# Reshaping a nanobody against a Pedobacter short chain dehydrogenase

The target dehydrogenase, possibly a single domain of it: MTLEKNTLAVVLNGSSLQGITAAKNLIHQYNRVLLVGHDRTELKAAMTEIAKQCPADKILYVEADLTRKSELAKLICLVKDKFGGADYVENCMQIEDATALAAFQTALKAFEEAALNSLQLA

The starting nanobody: QVQLQESGGGLVQAGGSLRLSCAASRSLDNANYMNWYRQPPGMQRELVATIFPADYTEYADSVKGRFTISRDRARNTVYLQMNSLKPEDTGVYYCNARDNFLSLWEELTYWGQGTQVTVSS

Structure prediction before any mutation:
């Protein structure tokens, strides 16, 4: 018997080439994929590209900058409220500045700690 | 942006059935959250049924077992099958949808104009 699952994979920098590639794999493993990025137009284009190989309702997208505390908090709430949490996070950010990278890694850890489901199977 | 067109309402005797349809005008009708609400005469609008991402469904207690929400992705249409109708089910039924874009700041929702359902005793 197959349990009905409502699982979510989150792809950070989801409109990047790396993000799109990751999402194309993840749509076969999770019920939904949420693309996170800073440009709605690029995110919509990414969603459209991925939807060429899956039902469009499997791909959602959101503009969010995790390094801004208010946006991080809102994203956590959105993920928990609408999806019951995330089951996987794919980080496709490419940050060259060491200070910015450290800030992003701190934010990413906070997101994962708050939004990843305890029911995720390793 | 997205236009929703409800149909299928009407007058029916208690114990009867109706099927409501909600057709969306654009590809954004793959919206991941689709709802049916109703507004009984003189009362507040209330949530009746929701179809979530991956077609998971939830229902108000007052309609569980009698109403079924479903989606036809090929036709960009959501249905509400209403069986064993009671006079208490009388009201204006509204379809509600959201697209694939999720906002951190506001709920982006789209509403139909409503379709009247009248259940006579």
């Amino acid at each position: 018997m197959t349990l009905e699952k409502n699982t979510l994979a989150v792809v950070l920098n989801g409109s990047s080439l790396q993000g799109i590639t990751a999402a194309k794999n993840l749509i076969h493993q999770y019920n939904r994929v949420l693309l996170v990025g800073h440009d709605r137009t690029e995110l919509k284009a990414a969603m459209t590209e991925i939807a060429k190989q899956c039902p469009a309702d499997k791909i959602l997208y959101v503009e969010a900058d995790l390094t801004r505390k208010s946006e991080l908090a809102k994203l956590i709430c959105l993920v928990k409220d609408k999806f019951g949490g995330a089951d996987y996070v794919e980080n496709c950010m490419q940050i060259e500045d060491a200070t910015a990278l450290a800030a992003f890694q701190t934010a990413l850890k906070a997101f994962e700690e708050a939004a990843l489901n305890s029911l995720q199977l390793a | 942006q997205v236009q929703l067109q409800e149909s299928g309402g009407g007058l029916v005797q208690a114990g009867g059935s109706l099927r409501l349809s909600c057709a969306a005008s654009r590809s954004l009708d793959n919206a991941n959250y689709m709802n049916w609400y109703r507004q009984p005469p003189g009362m507040q609008r209330e949530l009746v049924a929701t179809i979530f991402p991956a077609d998971y469904t939830e229902y108000a207690d007052s309609v569980k077992g009698r109403f079924t929400i479903s989606r036809d992705r090929a036709r960009n249409t959501v249905y509400l099958q209403m069986n064993s109708l009671k006079p208490e089910d009388t009201g204006v039924y509204y379809c509600n949808a959201r697209d694939n874009f999720l906002s951190l700041w506001e709920e982006l929702t789209y509403w139909g104009q409503g379709t009247q359902v009248t259940v006579s005793s």

The nanobody starts with its CDR3 loop against a target strand, pairing backbones at target Y61 and reaching helical target residues such as L78, K82 and F83. Numbering is sequential along each chain, not an antibody scheme, and all substitutions are in the binder.

Every structure here is computed, and every effect reflects a model's assessment of the interface rather than a measurement. Each mutant is built from and compared with the incumbent, the best design so far.

## N to V at position 30, R to V at 98, L to N at 102, S to K at 103

What comes of redistributing polarity across CDR1 and CDR3?

Prediction: The mutant ranks lower. Binder L102 normally nestles against target L60, L78 and F83, a greasy patch that probably suits asparagine poorly. The mutant cannot be placed reliably, however, and any of its substitutions could contribute.

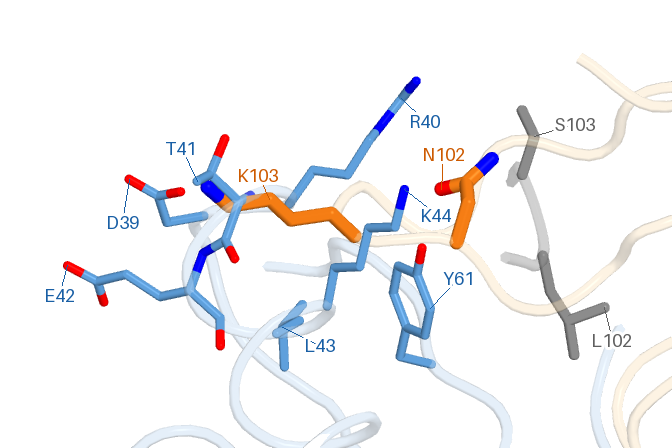
L to N at position 102 and S to K at 103, overlaid on the earlier pose near target R40 and Y61, with old side chains gray, new ones orange and target residues blue. Each close-up shows one of several predicted models, with close polar atoms joined by dashes; some don't hold up in repeat predictions, and the text doesn't count them.

## A to L at position 54, E to K at 107

How does extra CDR2 bulk fare alongside a CDR3 charge reversal?

Prediction: The pair is expected to hurt. Binder A54 has no stable contact, but E107 forms a salt bridge with target K82. Lysine could turn that attraction into repulsion, though the resulting pose is uncertain.

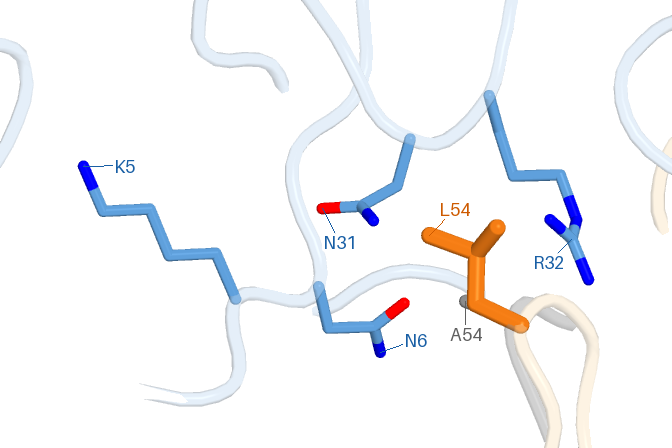
A to L at position 54, overlaid on the earlier pose near target N31 and R32.

## N to D at position 32, P to D at 53, E to K at 58, S to T at 103

What happens when CDR1 and CDR2 change charge and CDR3 gains a methyl group?

Prediction: Predicted affinity is far higher, and this mutant becomes the incumbent. Previously idle positions now engage. Binder D32 lies against target K44 and M47 and hydrogen-bonds to target Y61. Binder D53 forms a salt bridge with target K44, while binder K58 hydrogen-bonds to the backbone of target A51 and C54. Acids plausibly suit the target's lysine, and lysine the exposed carbonyls at a helix end.

Binder T103 stays peripheral. The pose shifts, bringing binder F52 onto target T48 and A51, and binder Y56 onto target K52, while binder L104 leaves target V62, A64 and E71. No single substitution can claim the gain.

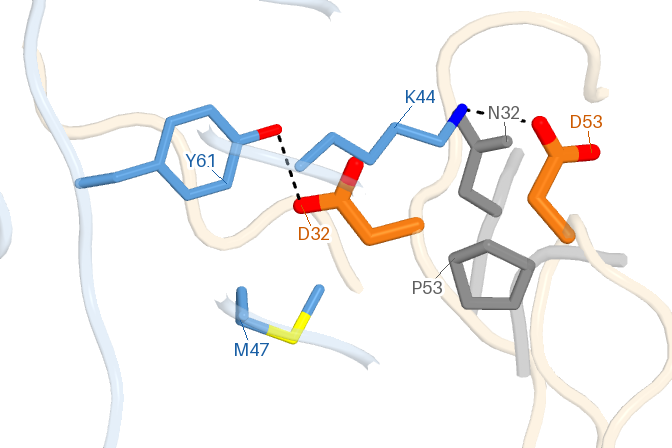
N to D at position 32 and P to D at 53 beside target K44, M47 and Y61, with the old binder overlaid on the new pose.

## N to D at position 30, M to V at 34

Do an added acid and a shorter hydrophobic residue matter in CDR1?

Prediction: The ranking is about level, so the incumbent stays. Either residue at binder position 30 only grazes target R40, and position 34 remains outside the interface.

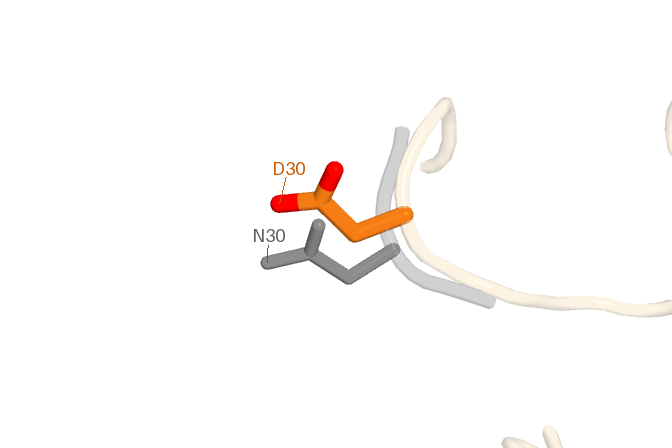
N to D at position 30, with no target residue close enough to draw.

## D to E at position 53, K to T at 58, F to L at 101, L to S at 104

What follows from resizing these CDR2 and CDR3 side chains?

Prediction: Predicted affinity is lower. Binder E53 keeps the bridge to target K44, but binder T58 loses lysine's hydrogen bonds, probably for lack of reach. Binder L101 gives up target V62 and E63, and binder S104 only brushes target L78. These losses may add up.

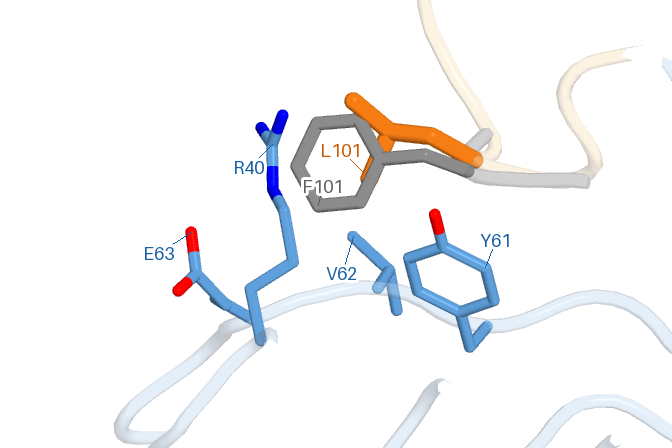
F to L at position 101 beside target R40, Y61, V62 and E63.

## Y to F at position 33, L to T at 102

What if CDR1 loses a hydroxyl and CDR3 gains one?

Prediction: This mutant ranks far lower. The pose shifts, and binder position 102 loses both its backbone bond to target Y61 and its seat among target L34, L78, K82 and F83. Binder F33 gains contact with target M47 and A51, so the small, polar threonine is the likelier cause.

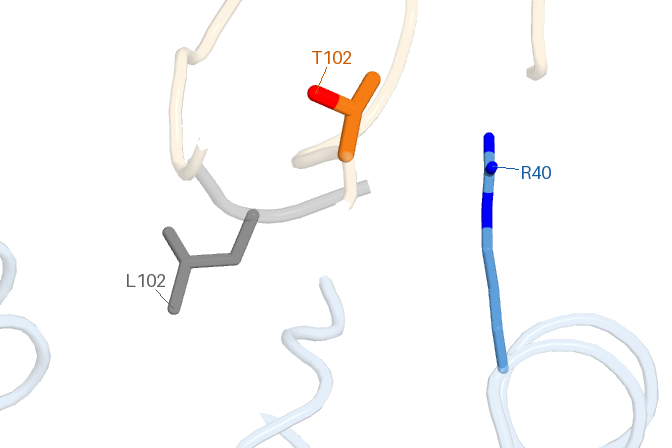
L to T at position 102 near target R40, with the old binder overlaid on the new pose.

## F to N at position 101, W to G at 105

How does CDR3 respond to shedding two aromatic side chains?

Prediction: The change is expected to help, and both substitutions join the incumbent. Binder N101 keeps only target Y61 among phenylalanine's partners, while glycine replaces a tryptophan with no lasting contact. Binder T103 gains a hydrogen bond to the backbone of target E63, and binder E107 a salt bridge to target R32, although binder D99 loses its bridge to target R40. A slimmer, more flexible loop may settle more easily.

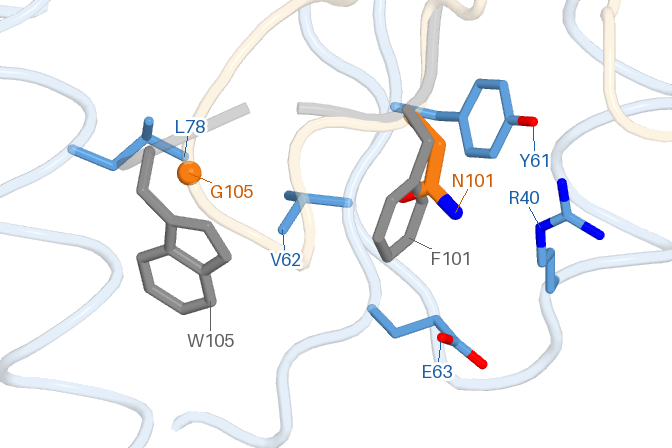
F to N at position 101 and W to G at 105, with target Y61, E63 and L78.

## N to D at position 30, Y to M at 33

How do an acid and a flexible side chain fare in CDR1?

Prediction: The pair ranks lower. Binder M33 keeps target A56 and adds target M47, while binder F52 loses target A56. D30 appeared in a neutral mutant, which points toward position 33, but the contacts offer no clear explanation.

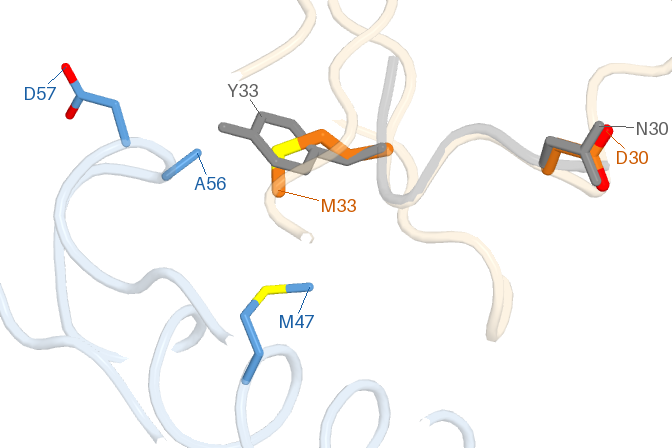
Y to M at position 33 and N to D at 30, with target M47, A56 and D57.

## Y to Q at position 33, G to W at 105

What if CDR1 gives up a ring and CDR3 regains its tryptophan?

Prediction: Together they are expected to hurt. Binder Q33 scarcely reaches target A56, where tyrosine rests. Binder W105 meets target R32, L60 and F83, but binder L102 loses target L60 and binder T103 loses its hydrogen bond. The added bulk may displace its neighbors.

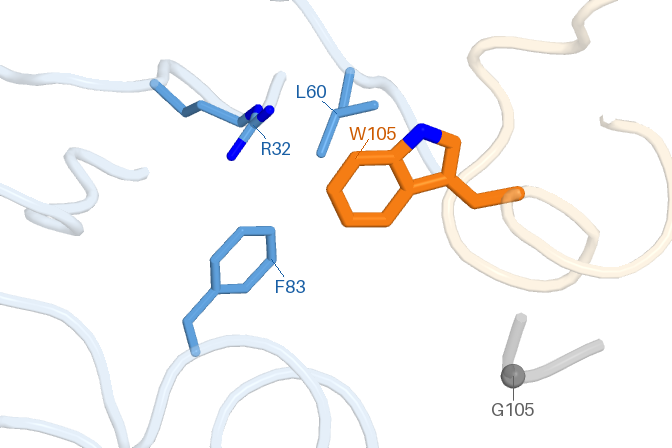
G to W at position 105 beside target R32, L60 and F83, with the old binder overlaid on the new pose.

## F to H at position 52, T to Y at 103

What do polar rings do in CDR2 and CDR3?

Prediction: Predicted affinity is much lower. Binder H52 retains target T48 but loses target A51 and A56, small nonpolar residues that probably prefer phenylalanine. Binder Y103 also forfeits threonine's bond to the backbone of target E63.

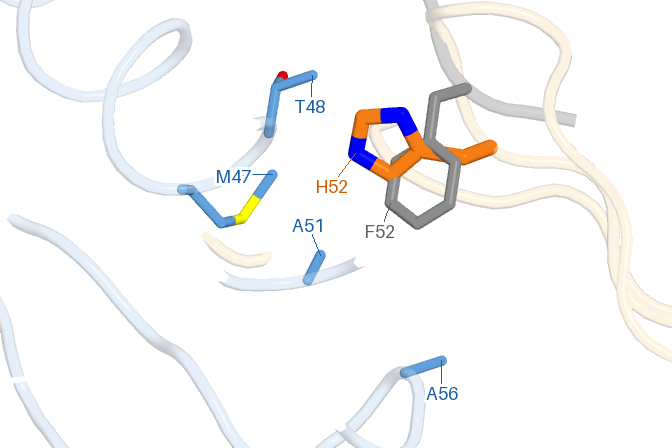
F to H at position 52 beside target T48, A51 and A56.

## D to Q at position 29, N to L at 100, L to I at 102, T to M at 103

How does a greasier CDR3 fare with one less acid in CDR1?

Prediction: It ranks far below the incumbent. Binder L100 cannot reproduce asparagine's side-chain bonds to the backbone of target A56 and I59, and its backbone pairing with target Y61 disappears too. Binder M103 loses the bond to target E63. Binder I102 retains much of leucine's packing and position 29 is marginal, so lost hydrogen bonding is a plausible cause.

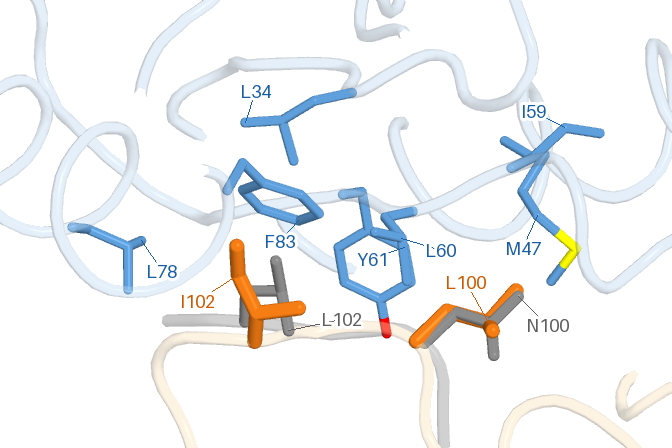
L to I at position 102 and N to L at 100, with target I59, Y61, L78 and F83.

## D to G at position 55, L to K at 108

Does a more positive charge across CDR2 and CDR3 register?

Prediction: Predicted affinity is essentially unchanged, and the incumbent remains. Neither position engages the target before or after.

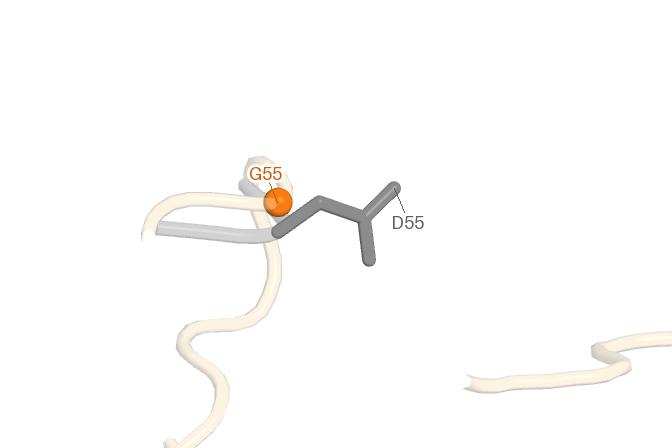
D to G at position 55, with no target residue near enough to show.

## F to D at position 52, Y to F at 56, K to R at 58, L to F at 102

What comes of remodeling CDR2 while enlarging a CDR3 side chain?

Prediction: The combination is expected to hurt badly. Binder D52 loses phenylalanine's packing on target T48, A51 and A56, a surface probably ill suited to charge. Even the conservative binder substitutions at 56 and 58 lose their contacts. Binder F102 adds target L34 and V62, but binder E107 loses its bridge to target K82.

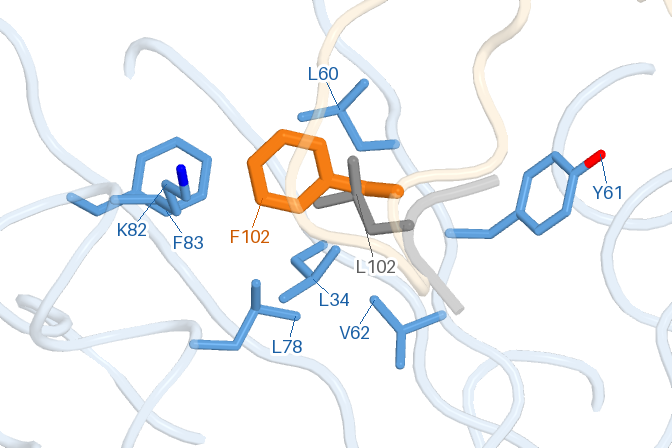
L to F at position 102 among target L34, L60, L78 and F83.

## D to S at position 32, Y to L at 33, N to M at 100, N to Q at 101

What if side chains shrink in CDR1 and lengthen in CDR3?

Prediction: The mutant ranks much lower. No dependable pose emerges. Replacing binder D32 and N100 may cost their hydrogen bonds to target Y61 and the nearby backbone.

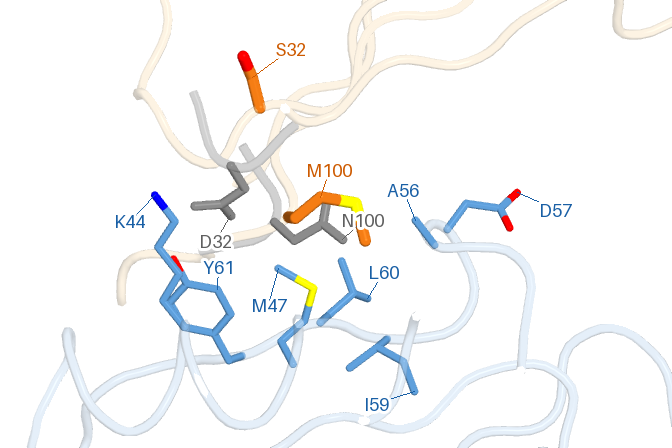
N to M at position 100 and D to S at 32, with target M47, A56, I59 and Y61.

## K to E at position 58, N to F at 101

How do two starting residues fare in their new surroundings?

Prediction: Far lower affinity is predicted, and the binder's placement is unresolved. F101 was compatible with an earlier incumbent, so suspicion falls on binder E58, which cannot donate lysine's hydrogen bonds to the backbone of target A51 and C54.

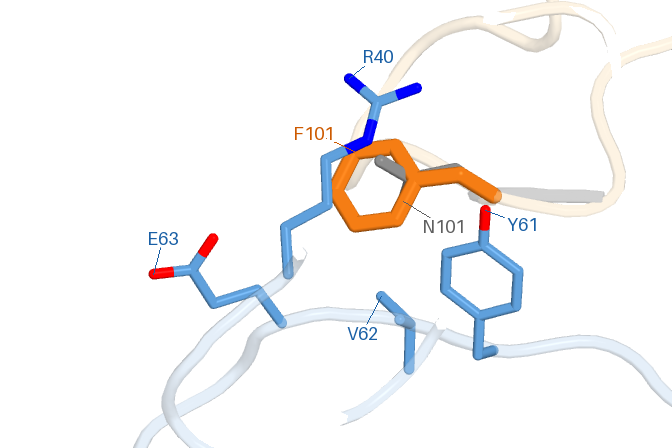
N to F at position 101 near target R40, Y61 and E63.

## F to V at position 52, R to D at 98, N to L at 100, N to F at 101

What does a CDR3 charge reversal do alongside three nonpolar replacements?

Prediction: This set ranks far lower. Binder R98 sits near the like-charged target R32, so an acid could relieve repulsion. Losing binder F52's ring and N100's amide may overwhelm any benefit, but there is no trustworthy pose to check.

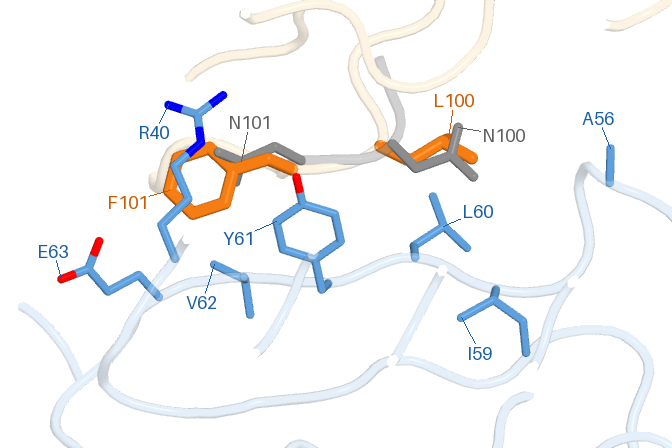
N to L at position 100 and N to F at 101, with target A56, I59 and Y61.

## The resulting design

The best design is the incumbent formed by F to N at position 101 and W to G at 105, which also carries D32, D53, K58 and T103. It ranks far above the start, with a confidently modeled interface.

Its sequence: QVQLQESGGGLVQAGGSLRLSCAASRSLDNADYMNWYRQPPGMQRELVATIFDADYTKYADSVKGRFTISRDRARNTVYLQMNSLKPEDTGVYYCNARDNNLTLGEELTYWGQGTQVTVSS

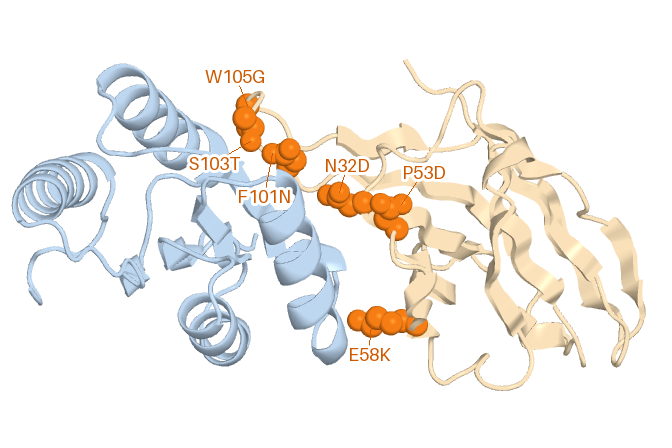
The final complex, with the target pale blue, the binder pale orange and side chains that differ from the start as orange spheres.

## What this target wants

In CDR3, the predictions favor backbone pairing with target Y61, a hydrogen-bonding asparagine at binder position 100, and leucine at 102 for the patch formed by target L60, L78 and F83. They also favor compact binder residues at 101, 103 and 105, and an acid at 107 facing target R32 and K82.

Along the target helix bearing K44, they favor binder acids at 32 and 53, aromatics at 33, 52 and 56, and lysine at 58 to reach the target backbone.

They disfavor trading these hydrogen bonds for hydrophobic bulk, making binder positions 52 or 102 polar, and reversing the final charges at 58 or 107. Because every mutant combines substitutions, each single-position preference remains an inference.